# Fitting a nanobody to an aromatic patch with a polar rim

How do we cover a patch of aromatic rings while satisfying the acids, amides and exposed backbone around it? The rings call for greasy side chains, but burying a polar group without a partner costs energy. That is the problem posed by the FKBP-type PPIase domain of trigger factor from Natranaerobius thermophilus. Every structure and effect on binding here comes from a prediction model, not a laboratory experiment.

Our target is: GDRLVIDFEGYVDGEPIEGGQAENHNIELGSNQFIPGFEEQLVGSKPGEEKEVKVTFPEDYQNEELKGKEATFNVKVKEIKKKNLL

Our starting nanobody is: DVQLVESGGGLVQPGGSLRLSCAASGRTSSIKVMGWFRQAPGKEREFIGAIIVSLDMPYYAVSEKGRFTISRDNSKNTLYLQMNSLRPEDTAVYYCAAAKRAKGPDDEDEYLYWGQGTLVTVSS

In silico complex, binder last:
């Protein structure tokens, strides 16, 4: 899928997740290497768009403070780069 | 105040697999991103991928063709790089690095702590 360059900040129970923000983060749609449901909510995004992305961390997530919790990520899409076709 | 020690490098046949490890110690609570870079002879150091530690969220270089997987063992404070289908052009010194902020995780200038590197040789 396409690659997006995003800024994001994550929240649990209305509070910012410590260390849960990033700038200029590259994410490839369809990679399934991110929190389930996150990438799907970015499909169809446009550069400059700001979106609220809601996910639930898996019950087996490595971070004990986050597993099983619902989080809201405020996402700003900065760039969209098309994936090279084979 | 943060020490990174890579291991797992060595000689491998083309088409083979190798897993690199990076153990972090010291004041690791300050680390927000851990990443892998490599430098082949005569080339500039290039980004492979990284993890945002608090989220356990991997991110890979655009040029990565899905042969490499980055993971982290929360209980061991260890970053891994699984390399499959290795080719002679993967021959390089592989570096583990850490940053205190998640800004431009593919930008090596954001990384403050570096391991000494581990050599991977893929024989042709």
């Amino acid at each position: 899928g396409d690659r997006l360059v995003i800024d994001f900040e994550g929240y649990v129970d209305g509070e910012p997740i410590e260390g849960g923000q990033a700038e200029n983060h590259n994410i490839e749609l369809g990679s399934n290497q991110f929190i389930p449901g996150f990438e799907e909510q970015l499909v169809g995004s446009k550069p400059g768009e700001e979106k609220e992305v809601k996910v639930t961390f898996p019950e087996d997530y490595q971070n004990e403070e986050l597993k099983g919790k619902e989080a809201t990520f405020n996402v700003k899409v900065k760039e969209i780069k098309k994936k090279n076709l084979l | 105040d943060v020490q990174l020690v890579e291991s797992g490098g060595g000689l491998v046949q083309p088409g083979g697999s190798l897993r690199l490890s990076c153990a972090a110690s010291g004041r690791t609570s300050s680390i927000k991103v851990m990443g892998w870079f490599r430098q082949a002879p005569g080339k500039e150091r290039e980004f492979i991928g990284a993890i945002i530690v608090s989220l356990d969220m991997p991110y890979y270089a655009v040029s990565e063709k899905g042969r490499f997987t980055i993971s982290r063992d929360n209980s061991k404070n260890t970053l891994y790089l699984q390399m499959n289908s290795l080719r002679p052009e993967d021959t390089a010194v592989y570096y583990c690095a850490a940053a205190k902020r998640a800004k431009g995780p593919d930008d090596e200038d954001e990384y403050l702590y570096w391991g000494q590197g581990t050599l991977v040789t893929v024989s042709s």

Numbering runs sequentially along each chain, without an antibody scheme. Initially, the binder's CDR2 loop sets Leu55 and Met57 against target Phe8 and its neighbours. In CDR3, Ala102 and Gly104 make backbone-to-backbone hydrogen bonds with target Glu23. Each round makes replacements in the binder, starting from the best design so far.

## Round 1: Asp56→Leu and Lys103→Pro

Owing to Asp56→Leu and Lys103→Pro, the complex is predicted to weaken. Asp56 originally lies against target Tyr61 and Gln62, and Lys103 against target Glu23. The variant cannot be placed reliably, so we can only speculate that leucine suits the polar rim poorly or proline distorts CDR3.

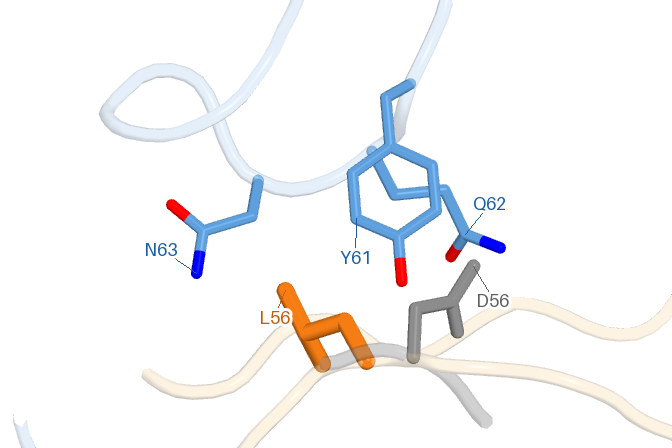
Asp56→Leu, with the old side chain gray, the new one orange, and target Tyr61, Gln62 and Asn63 blue. Throughout, dashed lines are the polar contacts of just the one model drawn; only those that persist from model to model count as bonds in the text.

## Round 2: Pro58→Ile and Gly104→Asp

Introduced into the starting design, Pro58→Ile and Gly104→Asp produce a predicted gain in binding. Asp104 keeps the backbone bond to target Glu23 and adds a hydrogen bond and packing with target Asn24. In CDR2, Ile58 only grazes target Gln33, where proline rested. The added bond is a plausible explanation, though we cannot separate the replacements. We carry both forward.

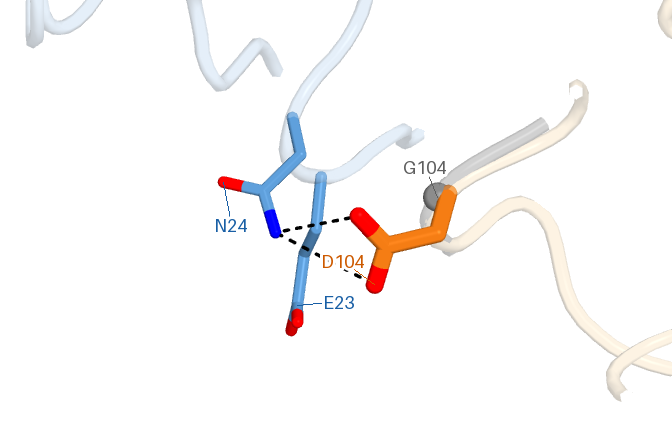
Gly104→Asp beside target Glu23 and Asn24.

## Round 3: Lys32→Arg and Pro105→Leu

Compared with the best design so far, the binder carrying Lys32→Arg and Pro105→Leu shows a gain in predicted affinity. In CDR1, arginine skims target Glu18 and Gly19 just as lysine does. In CDR3, proline's faint touch on target Glu23 through His25 gives way to no consistent contact. The contacts don't explain the gain, but both replacements stay.

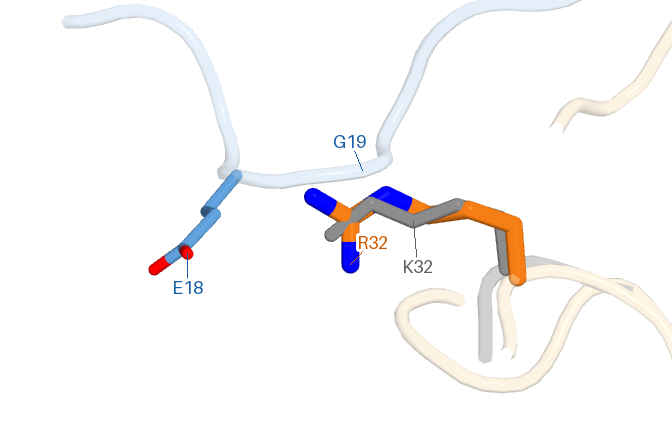
Lys32→Arg near target Glu18 and Gly19.

## Round 4: Tyr59→Arg and Asp104→Leu

Following Tyr59→Arg and Asp104→Leu, modelled binding is greatly reduced. Position 59, in CDR2, leaves target His25 and bonds to the backbone of target Asn26, but brings a positive charge near target Arg3. Leu104 loses the hydrogen bonds to target Glu23 and Asn24. Repulsion and lost bonds may both contribute.

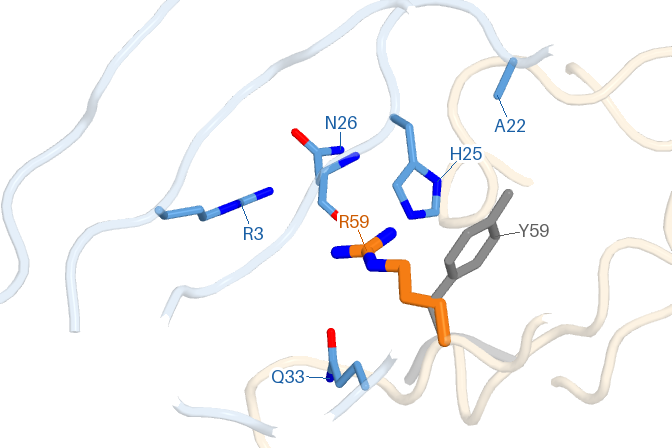
Tyr59→Arg with target Arg3, His25 and Asn26.

## Round 5: Ser54→Leu and Asp104→Gln

With Ser54→Leu and Asp104→Gln, the predicted complex weakens sharply, and no dependable arrangement emerges. Consider what we remove: CDR2's Ser54 hydrogen-bonds to the backbone of target Glu18 and Gly19, which leucine's side chain cannot do. Glutamine may also fit target Asn24 less well than the shorter aspartate.

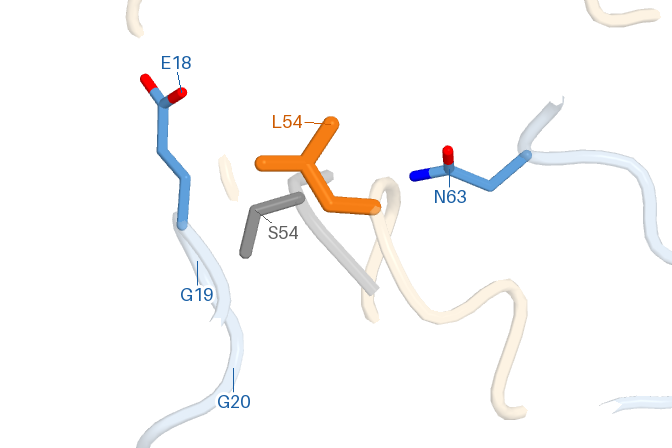
Ser54→Leu among target Glu18, Gly19, Gly20 and Asn63.

## Round 6: Leu55→Ile and Asp104→Gly

Placed in the best design so far, Leu55→Ile and Asp104→Gly produce a large loss in computed binding. Isoleucine, branching closer to the backbone, gives up target Phe8 and Ile17 and meets Leu66, suggesting that shape matters here. Gly104 loses the bonds to target Glu23 and Asn24. Remember, though, that glycine makes that Glu23 bond in the starting design, so context probably matters too.

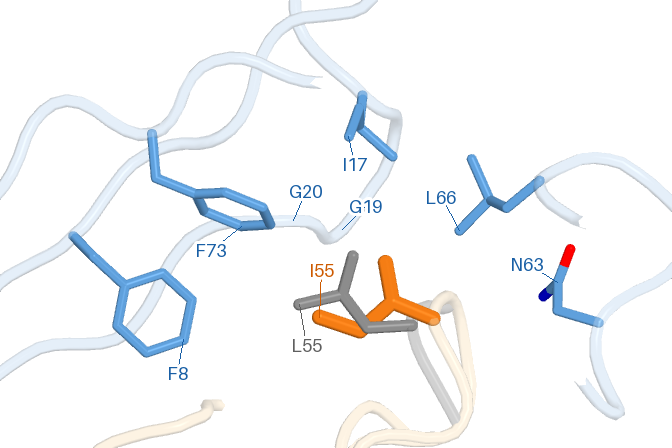
Leu55→Ile with target Phe8, Ile17, Gly20 and Leu66.

## Round 7: Arg32→Lys and Asp104→Ser

Against the best design so far, the binder with Arg32→Lys and Asp104→Ser shows essentially unchanged predicted affinity. Lysine, like arginine, only brushes target Glu18. Serine packs less against target Asn24 but preserves the hydrogen bonds to it and Glu23, suggesting that position 104 need not be charged. Without a gain, we keep Arg32 and Asp104.

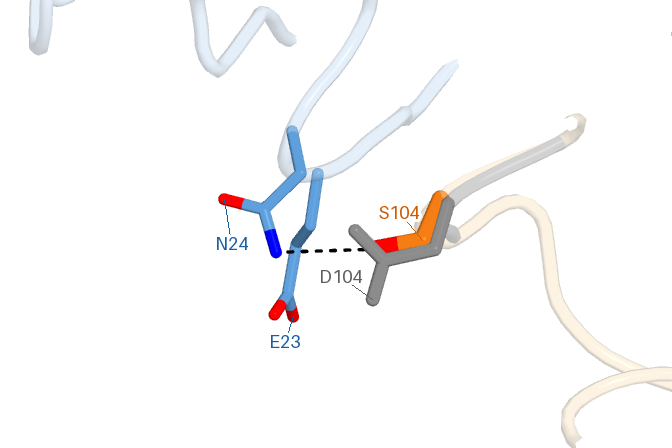
Asp104→Ser beside target Glu23 and Asn24.

## Round 8: Ala102→Val and Lys103→Ala

After Ala102→Val and Lys103→Ala, expected binding falls steeply. Valine retains alanine's contacts with target Ala22 and Glu23, while Ala103 hardly reaches Glu23. Notice the neighbour: the binder's unchanged Asp104 loses its hold on target Glu23 and Asn24. Either replacement could be shifting the loop.

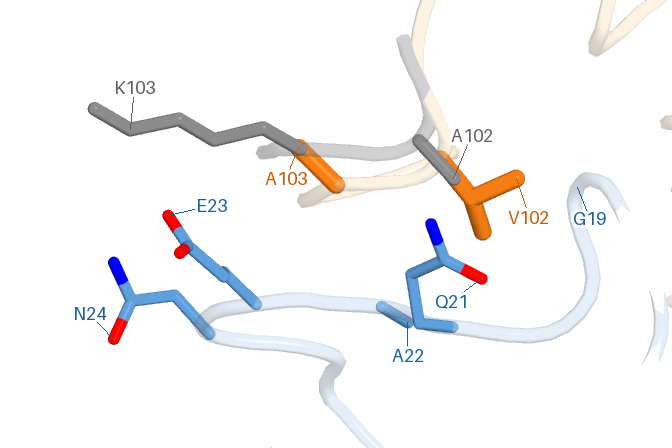
Ala102→Val and Lys103→Ala along target Ala22, Glu23 and Asn24.

## Round 9: Ile52→Trp and Ala102→Met

Owing to Ile52→Trp and Ala102→Met, the modelled complex weakens greatly. Beforehand, CDR2's Ile52 lightly touches target Phe8, Gly19 and Ala22, and the binder's Ala102 also rests on Ala22. Enlarging both may overcrowd that spot, although the new geometry is too uncertain to tell.

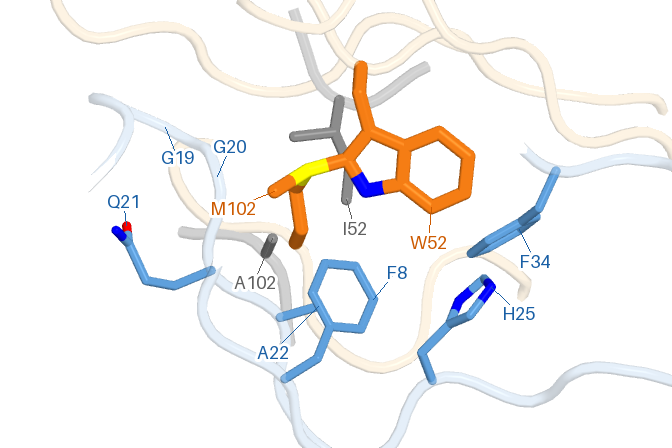
Ile52→Trp and Ala102→Met near target Phe8, Gly19 and Ala22.

## Round 10: Ala102→Tyr and Lys103→Val

Introducing Ala102→Tyr and Lys103→Val produces a large predicted loss in binding. The original pair lies along target Ala22 and Glu23; the variant has no trustworthy placement. Perhaps the bulky ring obstructs backbone pairing, or short, branched valine cannot replace lysine's reach.

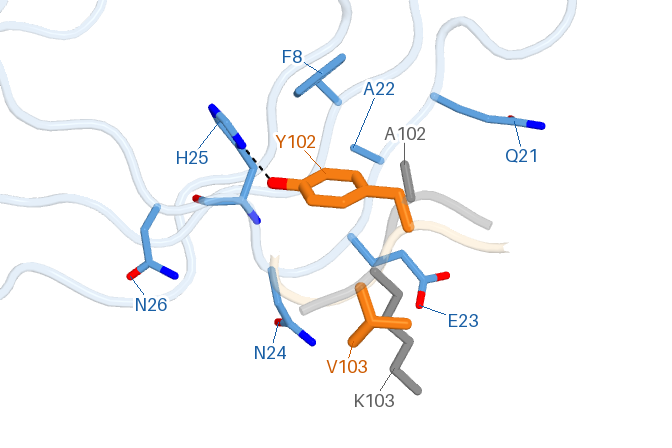
Ala102→Tyr and Lys103→Val with target Ala22, Glu23 and His25.

## Round 11: Met57→Arg and Ala102→Asn

Relative to the best design so far, the binder carrying Met57→Arg and Ala102→Asn shows much lower computed affinity. Asn102 preserves the contacts with target Ala22 and Glu23. Arg57 keeps target Phe34 but trades Phe8 and His25 for Ile35 and Tyr61, while the binder's Asp56 loses its bonds to target Tyr61 and Asn63. A charge among these rings may unsettle CDR2.

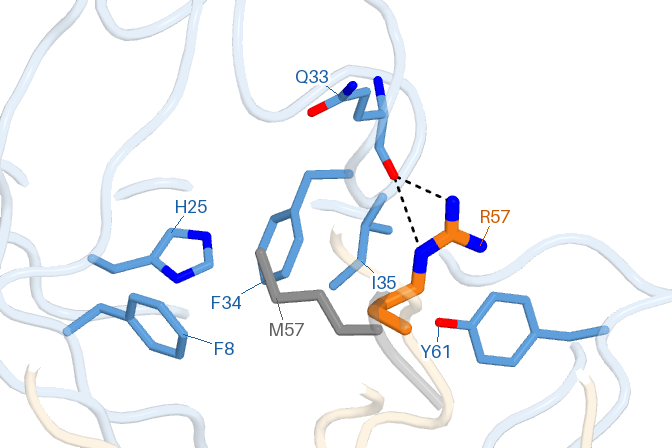
Met57→Arg among target Phe8, His25, Phe34, Ile35 and Tyr61.

## Round 12: Arg32→Tyr and Tyr59→Trp

Following Arg32→Tyr and Tyr59→Trp, predicted binding is reduced. Yet Tyr32 turns a glancing contact with target Glu18 into packing and a hydrogen bond, and Trp59 keeps target His25 while adding a bond to the backbone of Asn26. These contacts leave the loss unexplained: a busier interface need not be better.

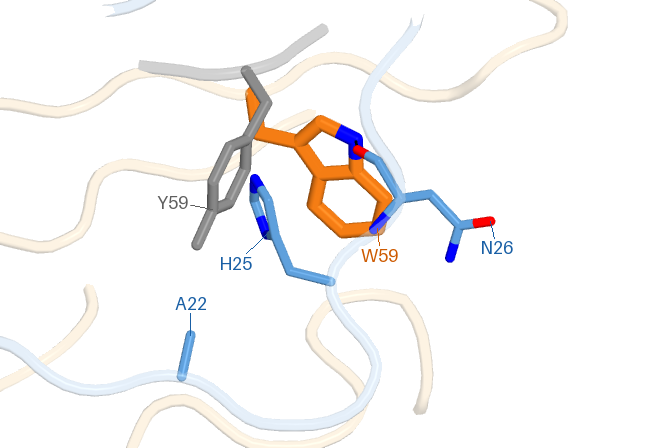
Tyr59→Trp beside target Ala22, His25 and Asn26.

## Round 13: Met57→Asp and Tyr59→Phe

With Met57→Asp and Tyr59→Phe, the complex is expected to weaken. Phe59 keeps target His25 and adds Asn26, and the binder's Arg32 gains a salt bridge to target Glu18. But Asp57, like arginine earlier, loses target Phe8 and His25. Either charge seems a poor substitute for flexible, nonpolar methionine.

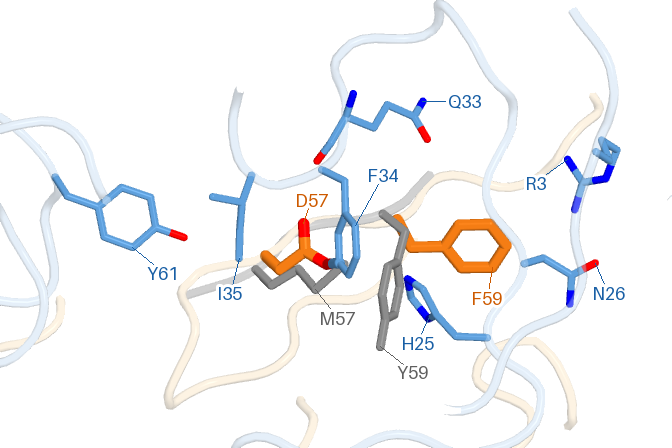
Met57→Asp and Tyr59→Phe with target His25, Asn26 and Phe34.

## Round 14: Tyr59→His and Lys103→His

Brought into the best design so far, Tyr59→His and Lys103→His produce a loss in modelled binding. His59 stays on target His25 and adds hydrogen bonds to Gln33 and the Asn26 backbone. His103 stays on target Glu23 and bonds to Asn24. Again, the contacts offer no clear cause.

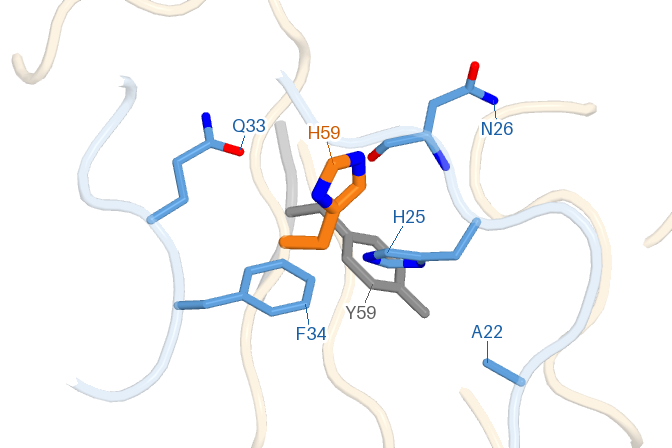
Tyr59→His with target His25, Asn26, Gln33 and Phe34.

## Round 15: Asp56→Glu and Lys103→Arg

Compared with the best design so far, the binder carrying Asp56→Glu and Lys103→Arg shows a gain in predicted affinity. Both keep their charge and extend their reach. Glu56 still lies against target Tyr61 and Gln62, exchanging its earlier hydrogen bonds for ones to the backbone of Gln62 and Asn63. Arg103 adds a salt bridge to its packing with target Glu23, and the binder's Leu55 picks up target Phe34 and Phe73. Any of these may help, and we keep both replacements.

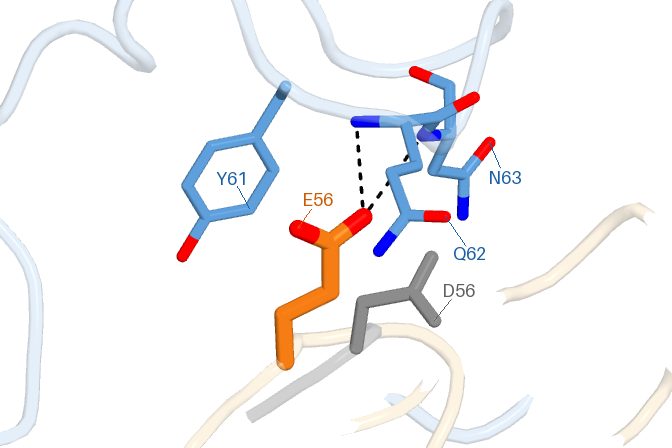
Asp56→Glu beside target Tyr61, Gln62 and Asn63.

## Round 16: Tyr59→Asn and Asp104→His

Following Tyr59→Asn and Asp104→His, computed binding is greatly reduced. Asn59 retains target His25 and Asn26, bonding to the latter's backbone. His104 still hydrogen-bonds to target Asn24 but loses its packing there and its backbone bond to Glu23. That lost pairing may matter, as may the missing tyrosine ring.

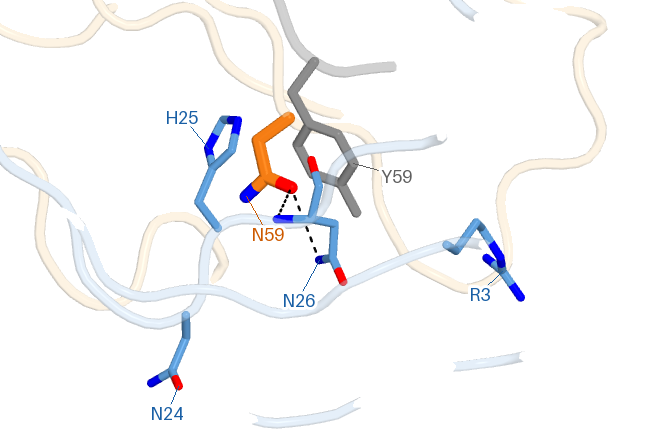
Tyr59→Asn near target Arg3, Asn24, His25 and Asn26.

## What this target wants from a binder

The best design overall comes from round 15 and is predicted to bind far better than the start, with a confidently modelled interface. It carries Lys32→Arg, Asp56→Glu, Pro58→Ile, Lys103→Arg, Gly104→Asp and Pro105→Leu.

Its sequence is: DVQLVESGGGLVQPGGSLRLSCAASGRTSSIRVMGWFRQAPGKEREFIGAIIVSLEMIYYAVSEKGRFTISRDNSKNTLYLQMNSLRPEDTAVYYCAAAKRARDLDDEDEYLYWGQGTLVTVSS

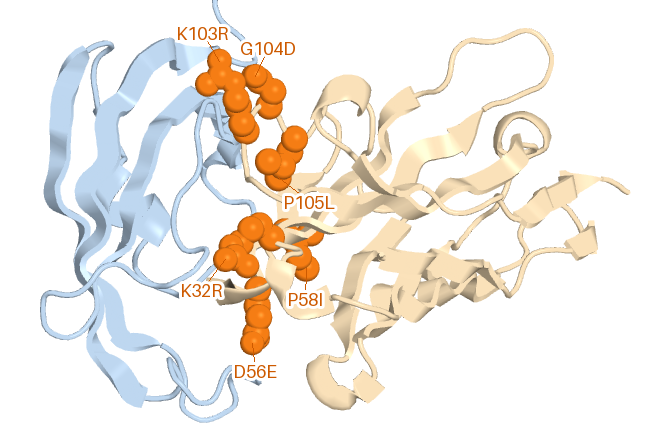
The whole final complex, with the target pale blue, the binder pale orange, and side chains that differ from the start as orange spheres.

Because replacements come in pairs, our lessons about single positions are inferences. In CDR2, the predictions favor nonpolar Leu55 and Met57 against target Phe8 and Phe34, with small, polar Ser54 and longer Glu56 bonding to the target's exposed backbone. They favor keeping Tyr59 on target His25, since no variant replacing it improves.

In CDR3, they favor backbone pairing with target Glu23, supported by a small Ala102, a long, positive Arg103, and a short hydrogen-bonding residue at 104 facing target Asn24, either aspartate or possibly serine. In CDR1, Arg32 complements target Glu18, though lysine may serve.

The predictions argue against charge at binder position 57, bulk at 52, 54 or 102, early branching at 55, and a positive charge near target Arg3. Above all, they favor preserving the aromatic packing and backbone pairing over simply adding contacts.